Client: The target is the large ribosomal subunit protein bL12, from Bacillota.
Target sequence: MASEKVTSILEEIKGLSVIELFDLEKAIEEEFGVSAAAVAVSAGAGAGAGAAAAEQTEFTVMLKSFGDSKMGVIKAVKDVLGMGLKEAKELVEKAPVALKENVSKEEADALVAKLADCGGEIEVK
Starting binder, a 63-residue minibinder: SRERAREIVAVLRDLRTARVMMREFEEEVRRGRMSEKEQREDRRVLEEMQRELENALAELLSQ

Predicted complex (target, then binder):
């Protein structure tokens, strides 16, 4: 009985459009009082600390966690870093993982800015 | 529960993103910006991720 009801609900969800899925997400968030806020990027502290650590000139942009938005992070990594979809998926699944190593502070800051809305936790170290 | 609801929302969000990615993939294919090898590999990966998300959702709904 419950299994049949669950199967029916799943089939309905599979048939929903992107807009309808968004509406369902919002409805559940409101009903249960949950919200998956995008994880704030902490690059500013890392970048400052790098300068304070005297002479750091190469940085690593880390994906600490994909949070509640694994697909969003995969899409962002693919688009921003210009890698293949399979590579992006495998990389994100390895989090915490380095996204780009040995980059300048300016490049690291640019990557952080481009990844800010992905929902994942980004760190510069 | 709140934790279960959060997990369900996360899976639904990922499903929506996967559908957006499939749509964007089809657009890239239409524009001729992908080799046949890239097309086959990306399609396989997208379909695999969608199945994984659907299975995760089914499992959450069965709790």
């Amino acid at each position: 009985m419950a299994s049949e009801k669950v199967t029916s609900i799943l089939e309905e969800i599979k048939g929903l459009s992107v807009i309808e899925l968004f509406d369902l997400e919002k409805a559940i968030e409101e009903e249960f009082g949950v919200s998956a806020a995008a994880v704030a990027v902490s690059a500013g502290a890392g970048a400052g600390a790098g300068a304070a650590a005297a002479e750091q000139t190469e940085f690593t942009v880390m994906l600490k966690s994909f949070g509640d938005s694994k697909m969003g992070v995969i899409k962002a990594v693919k688009d921003v870093l210009g890698m293949g979809l399979k590579e992006a998926k495998e990389l994100v699944e390895k989090a915490p993982v380095a996204l780009k190593e040995n980059v300048s502070k300016e490049e690291a800051d640019a990557l952080v800015a481009k990844l800010a809305d992905c929902g994942g936790e980004i760190e510069v170290k | 529960s709140r934790e279960r609801a959060r997990e369900i929302v996360a899976v639904l969000r990922d499903l929506r993103t996967a559908r957006v990615m499939m749509r964007e993939f089809e657009e890239e294919v239409r524009r001729g910006r992908m080799s046949e090898k890239e097309q086959r590999e990306d399609r396989r990966v997208l379909e695999e991720m969608q199945r994984e998300l659907e299975n995760a959702l089914a499992e959450l709904l069965s709790q």
Every structure and every binding verdict here is computed; none of it is measured.
What does D14->M/R19->Y/D42->V/L57->K do? On the binder's helix 1, D14 hydrogen-bonds to the target's backbone at K70 and M71 and packs against S69 and M71. R19, also on helix 1, hydrogen-bonds to the backbone at I13, K14 and L16 and touches K14 and L21. On helix 2, D42 rests on target L85, and L57 on target L10 and I13.

Consultant: The predicted effect is strongly negative, and the working design stays as it is. The model finds no reliable placement for this mutant, so there are no new contacts to read. One likely contributor is L57->K, which puts a charged side chain where leucine meets two nonpolar target residues.

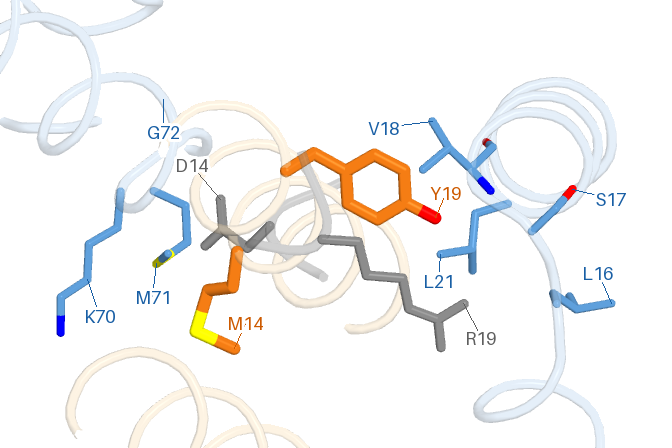
Replacements R19->Y and D14->M laid onto the earlier design's pose, with the old side chain gray, the new one orange and target residues including L21, K70 and M71 blue. Only one of the repeated predictions is pictured each time, with dashes for its possible hydrogen bonds; the discussion ignores those that don't recur across predictions.

Client: From the same starting design, take D14->N/A18->V/R19->W/E36->R. D14 and R19 have the contacts just described. A18, on helix 1, has only a slight contact with target M71, and E36, on helix 2, has no steady one.

Consultant: Computed binding goes up, a plain gain, so all four replacements carry forward. N14 keeps its hydrogen bonds to the backbone at K70 and M71 and adds one at D68. V18 now packs on M71. W19 gives up R19's hydrogen bonds but spreads over K14, L16, S17, V18 and L21, while R36 still touches nothing steadily. The broad aromatic surface of tryptophan probably suits this patch, though the four changes are not separated.

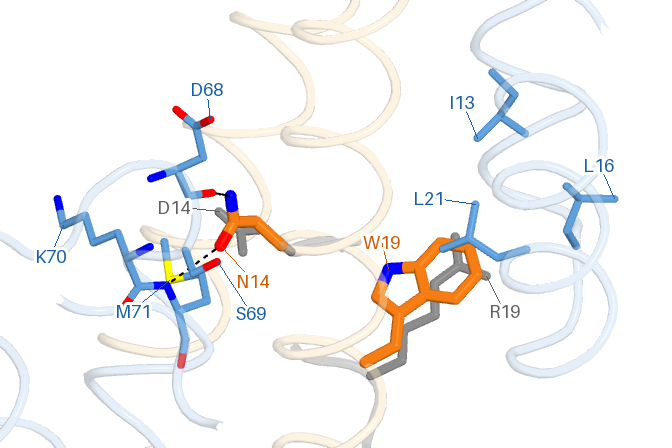
Replacements R19->W and D14->N beside target residues I13, L16, L21, D68 and M71.

Client: Now V9->R/N14->D/R16->V/M21->L, all on helix 1. V9 packs on target I28 and E29, and M21 on target K75. N14 holds the backbone at D68, K70 and M71. R16 packs on V18, L21, F22 and E25, and forms a salt bridge with E25.

Consultant: A predicted loss; the working design is unchanged. The binder shifts on the target. R9 and V16 have no steady contact, D14 keeps only its packing on M71, and L21 still meets K75. Valine at 16 cannot pair with the target's acidic E25, which may explain part of the drop.

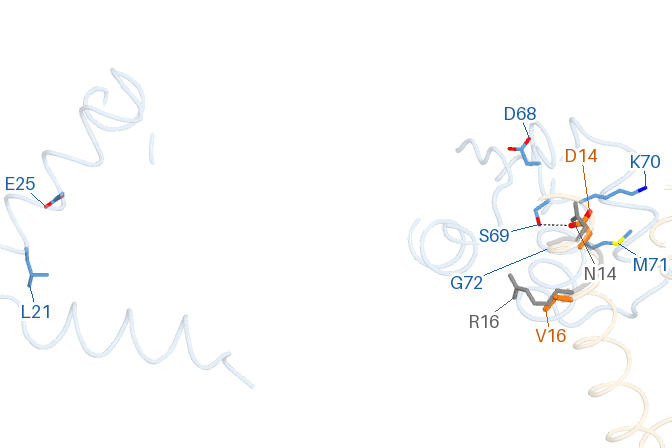
Replacements N14->D and R16->V near target residues E25, D68, K70 and M71.

Client: What about N14->Q/W19->Y/E41->R/E54->I? N14 and W19 hold the contacts already given. On helix 2, E41 packs on target K86 and E54 on target K14, each with a salt bridge.

Consultant: This mutant is expected to reduce affinity sharply, and it is not adopted. Again the model cannot place it with confidence, so its contacts are unknown. E41->R would set a positive charge toward the target's positive K86, a plausible source of trouble.

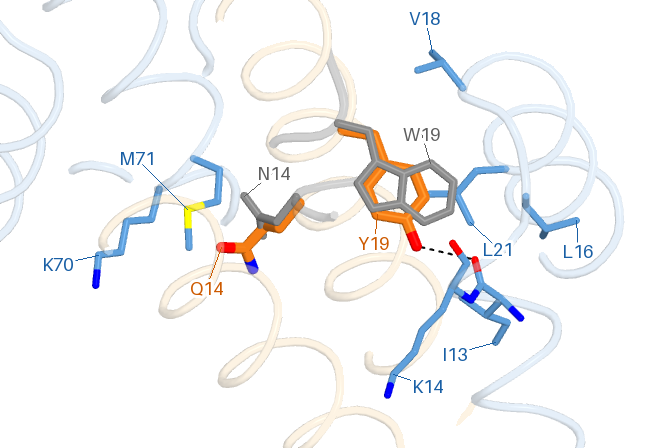
Replacements W19->Y and N14->Q with target residues K14, L16, L21, K70 and M71.

Client: Next, R2->K/R16->K/E41->Y/L46->F. R2, near the start of helix 1, packs on target V34. R16 and E41 have their contacts with E25 and K86, and L46, on helix 2, packs on target L85.

Consultant: Computed binding goes down, so the previous design stands. K2 still meets V34 and F46 still meets L85. K16 keeps the salt bridge with E25 but no longer touches F22, and Y41 has no steady contact. Losing the charge pair with K86 probably hurts, even though the binder's E52 gains salt bridges with target K70 and K89.

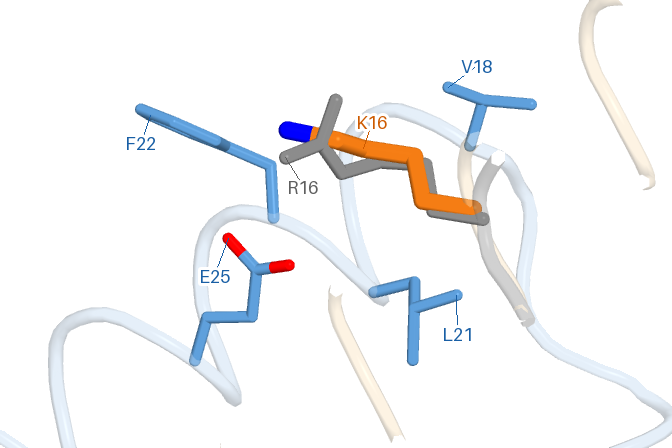
Replacement R16->K beside target residues V18, L21, F22 and E25.

Client: Try A5->K/R13->V/V20->A/E41->K. On helix 1, A5 packs on target F32, R13 packs on E25 and pairs with E29, and V20 only lightly meets V18 and K75. E41 still pairs with K86.

Consultant: The mutant is predicted to weaken binding and is set aside. K5 stays on F32, V13 packs on E25 and A36, A20 loses its light contacts, and K41 turns up against S69 instead of K86. Two salt bridges disappear, at 13 and at 41, which fits the decline.

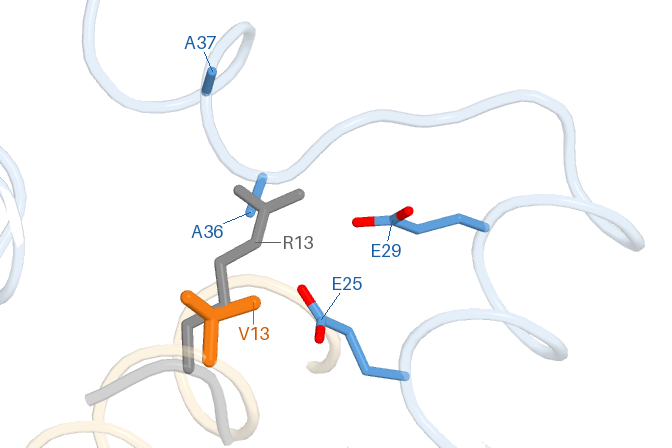
Replacement R13->V near target residues E25, E29, A36 and A37.

Client: And R2->W/A10->D/E41->D/A58->L? R2 is on V34. A10, on helix 1, packs on target D68. E41 pairs with K86, and A58, on helix 2, lightly meets V6 and L10.

Consultant: The predicted effect is negative, and nothing carries over. W2 remains on V34 and L58 packs on L10, but D41 no longer reaches K86 steadily. D10 sits close to target D68, and two negative charges side by side are a likely penalty.

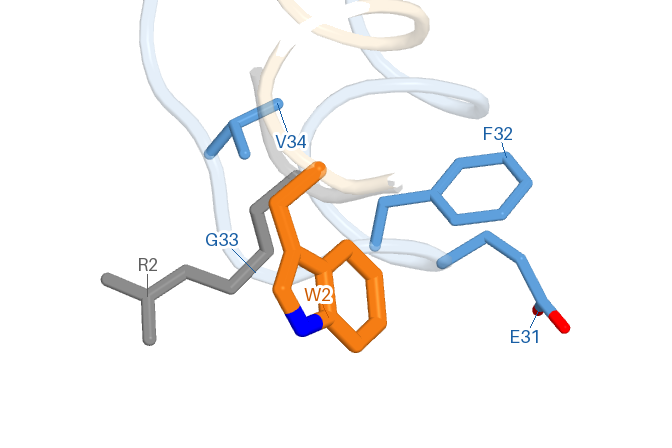
Replacement R2->W with target residues E31, F32, G33 and V34.

Client: Consider E7->A/S35->T/V45->I/E54->I. E7, on helix 1, and S35, in the loop, have no steady target contact. V45, on helix 2, packs on target L85 and K86. E54 packs on and pairs with K14.

Consultant: A plain predicted gain, and all four replacements join the working design. A7 and T35 still touch nothing steadily. I45 keeps L85 and K86, while I54 gives up the salt bridge but still packs on K14. The slightly larger nonpolar side chain at 45 may help, but the contacts do not show which change matters.

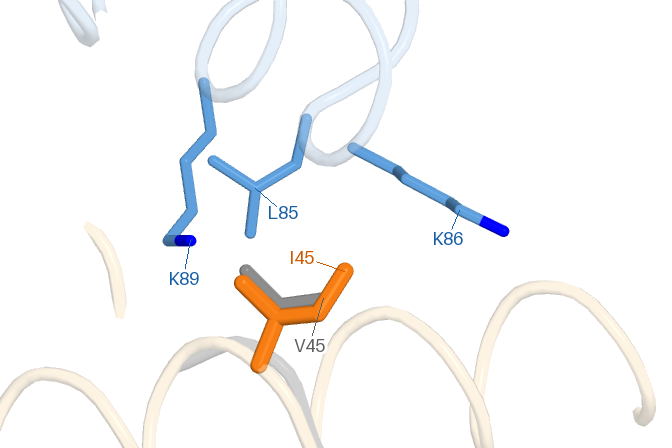
Replacement V45->I beside target residues L85, K86 and K89.

Client: On that new base, what does A5->K/N14->Q/R16->I/T17->N do? A5 is on F32, N14 on the backbone at D68, K70 and M71, and R16 on E25 and its neighbors. T17, on helix 1, packs on target M71 and K75.

Consultant: Computed binding drops a long way, so the base is kept. The pose shifts. K5 loses F32, Q14 loses the hydrogen bond at K70, and N17 swaps K75 for G72. I16 packs on L21, L24, E25 and I28, but an uncharged side chain cannot form the salt bridge with E25, a probable cost.

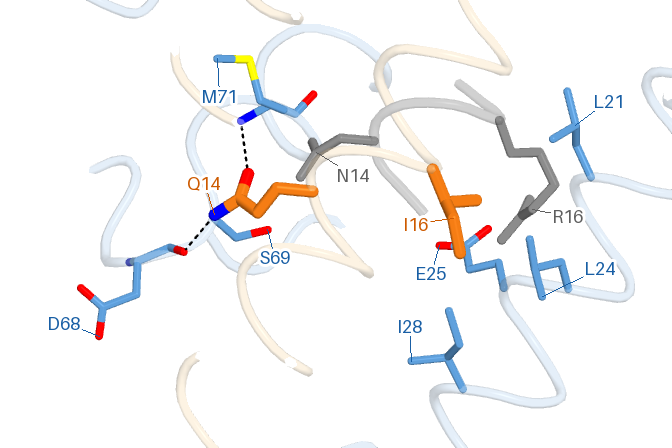
Replacements N14->Q and R16->I near target residues L21, E25, I28, D68 and M71.

Client: Next is R6->M/W19->I/I45->M/L46->V. R6, on helix 1, packs on target V34. W19 covers K14, L16, S17, V18 and L21, I45 meets L85 and K86, and L46 meets L85.

Consultant: The mutant is expected to reduce affinity by a large margin, and it is rejected. M6 holds V34 and M45 adds K89, but V46 only grazes L85 and I19 is left with V18 alone. Isoleucine is much smaller than tryptophan, which likely leaves the patch around L21 poorly covered.

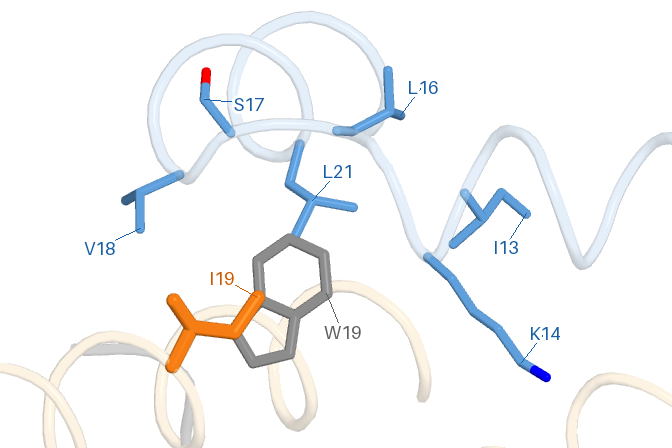
Replacement W19->I with target residues I13, K14, L16, V18 and L21.

Client: How does R16->K/E41->Y/L46->P/L61->K fare? R16 pairs with E25, E41 with K86, and L46 packs on L85. L61, near the end of helix 2, packs on target V6 and L10.

Consultant: Very poorly: a large predicted loss, with no trustworthy pose and so no contacts to compare. The working design remains. L61->K would bring a charge to the nonpolar V6 and L10, which may be one reason among several.

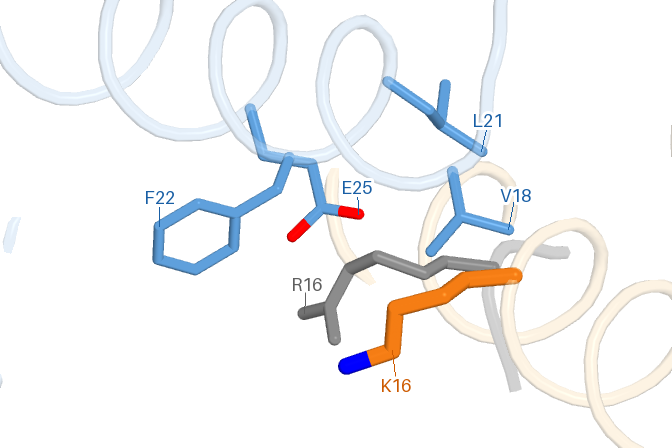
Replacement R16->K laid onto the earlier design's pose, with target residues V18, L21, F22 and E25.

Client: Take N14->Q/W19->R/E41->L/I54->E. This restores the starting residues at 19 and 54. N14 and W19 have their usual contacts, E41 pairs with K86, and I54 packs on K14.

Consultant: Computed binding goes down, and the working design holds. Q14 keeps all of N14's contacts, L41 packs on K86, and E54 packs on K14. R19 recovers its hydrogen bonds to the backbone at I13, K14 and L16 but packs only on K14 and L21. Those bonds probably do not repay the lost aromatic surface.

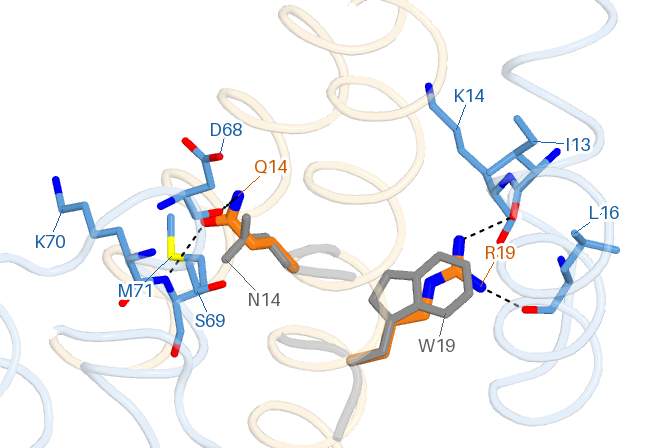
Replacements W19->R and N14->Q beside target residues I13, K14, L16, D68, K70 and M71.

Client: What of R2->M/V20->I/K37->R/E41->I? R2 packs on V34, V20 lightly meets V18 and K75, and E41 pairs with K86. K37, on helix 2, has no steady target contact.

Consultant: This one is predicted to strengthen binding, a plain gain, and all four replacements carry forward. M2 stays on V34, I20 now packs properly on V18, and R37 still touches nothing steadily. I41 packs on K86 in place of the salt bridge. Added nonpolar surface at 2, 20 and 41 is a reasonable explanation, with the credit unassigned.

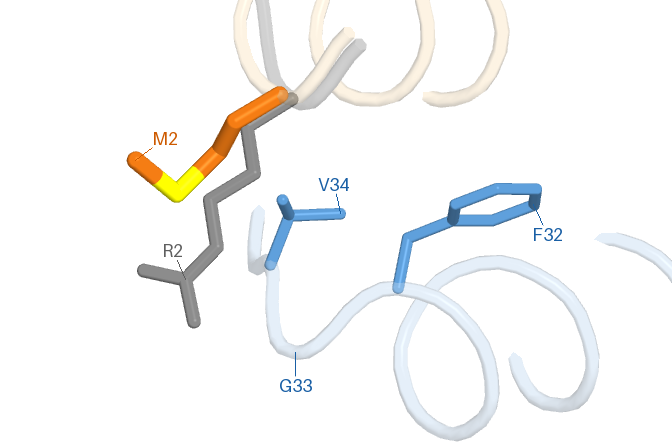
Replacement R2->M near target residues F32, G33 and V34.

Client: Then V18->I/I41->T/L53->D/L57->F. V18 packs on M71 and I41 on K86. On helix 2, L53 packs on target M71, and L57 on L10 and I13.

Consultant: A large predicted loss, so the working design stays put. I18, T41 and F57 all keep their partners, but D53 has no steady contact. Aspartate is charged and a poor match for nonpolar M71, which may account for much of the fall.

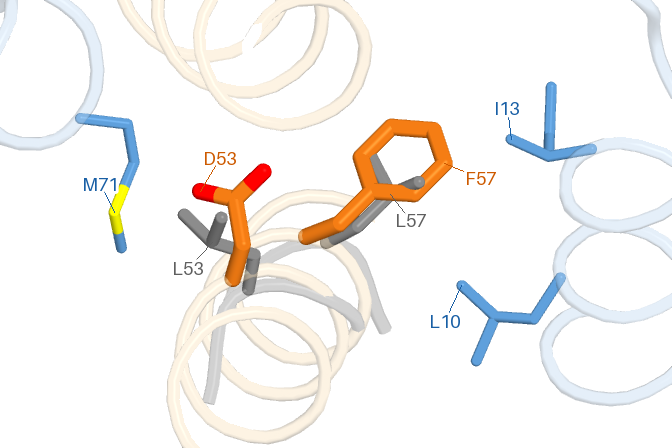
Replacements L57->F and L53->D with target residues L10, I13 and M71.

Client: And M2->Q/L15->F/T17->I/I45->V? M2 is on V34, T17 on M71 and K75, and I45 on L85 and K86. L15, on helix 1, packs on target L21.

Consultant: The predicted effect is strongly negative, and the mutant is dropped. Q2 and V45 keep their contacts, and I17 even adds G72. F15 only skims L21, and R16 no longer packs on E25. These small differences do not really explain so big a fall.

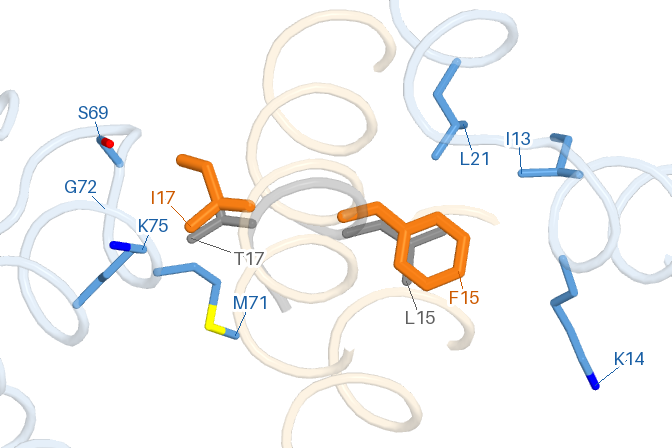
Replacements T17->I and L15->F beside target residues L21, M71, G72 and K75.

Client: Now I20->V/I54->E/A58->S/L61->M, which restores the starting residues at 20 and 54. I20 packs on V18, I54 on K14, and L61 on V6 and L10. A58 has its light contact with V6 and L10.

Consultant: Computed binding falls, and the working design is kept. V20 slips back to light contact with V18 and K75, E54 regains its salt bridge with K14, and S58 lightly meets only L10. M61 keeps V6 and L10 and adds I9. The smaller side chain at 20 may contribute.

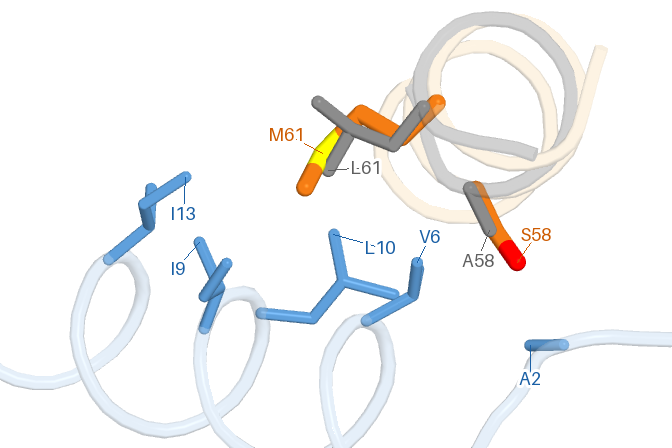
Replacements L61->M and A58->S near target residues V6, I9, L10 and I13.

Client: What about L12->F/N14->Y/T17->E/I20->M, all on helix 1? L12 packs on target L21, L24 and E25. N14 holds the backbone at D68, K70 and M71, T17 meets M71 and K75, and I20 meets V18.

Consultant: Another large predicted loss, with no dependable pose, so the new contacts cannot be read. The working design is retained. Bulkier side chains at 12 and 14 may not fit where leucine and asparagine do.

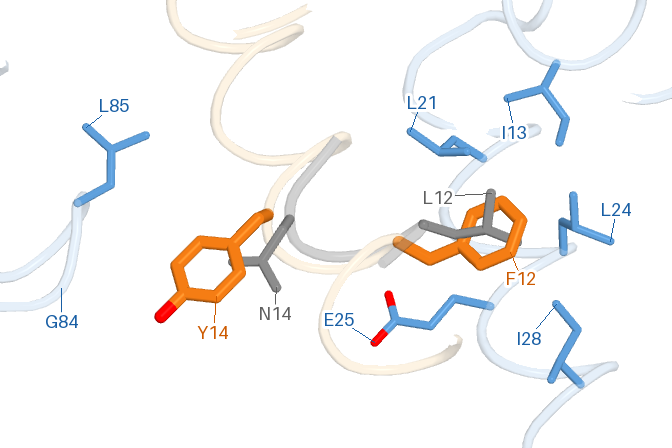
Replacements L12->F and N14->Y with target residues L21, L24, E25, I28 and L85.

Client: Which design comes out best?

Consultant: The one carrying M2, I20, R37 and I41 on top of the two earlier sets of gains. Its computed binding is far better than the starting design's, and its predicted interface is confident.
Final sequence: SMERARAIVAVLRNLRTVWIMMREFEEEVRRGRMTRREQRIDRRILEEMQRELINALAELLSQ

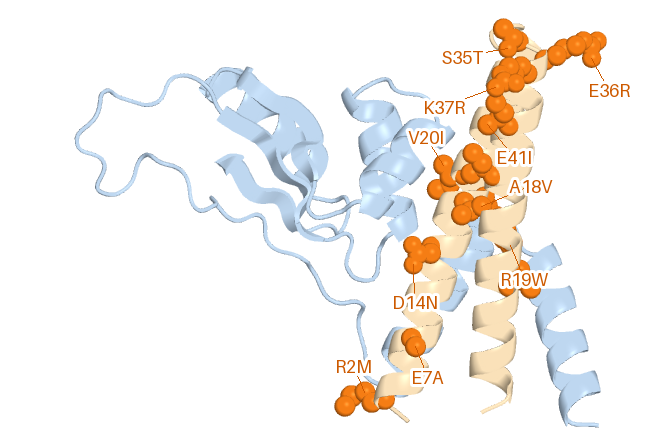
The whole final complex, target pale blue and binder pale orange, with side chains that differ from the start as orange spheres.

Client: So what does this target want from a binder?

Consultant: The predictions favor a helix 1 that combines nonpolar cover with a few well-placed polar groups. Position 19 wants a large aromatic over K14, L16, V18 and L21: tryptophan outlasts arginine, isoleucine and tyrosine. Position 14 wants asparagine, hydrogen-bonded to the backbone at D68, K70 and M71; mutants with aspartate, glutamine, methionine or tyrosine there all do worse. Position 16 wants arginine beside acidic E25, and even lysine appears only in losing mutants. R13 likewise faces E25 and E29.

Nonpolar side chains suit the rest: L12 and L15 toward L21, V18 toward M71, I20 toward V18, and M2 toward V34. On helix 2, I45 and L46 cover L85, L53 meets M71, and L57 and L61 cover L10, with V6 also under L61. Position 41 is subtler. Isoleucine on K86 is favored over glutamate, yet mutants with leucine or threonine there lose. Isoleucine at 54 sits in one failed mutant and one successful one, so its support is weaker.

Avoid acidic residues near D68, positive ones facing K86, and charges at 53, 57 or 61. Be wary of extra bulk at 12 and 14. Since replacements are always tested in groups, each of these lessons is a lead rather than a proven single effect.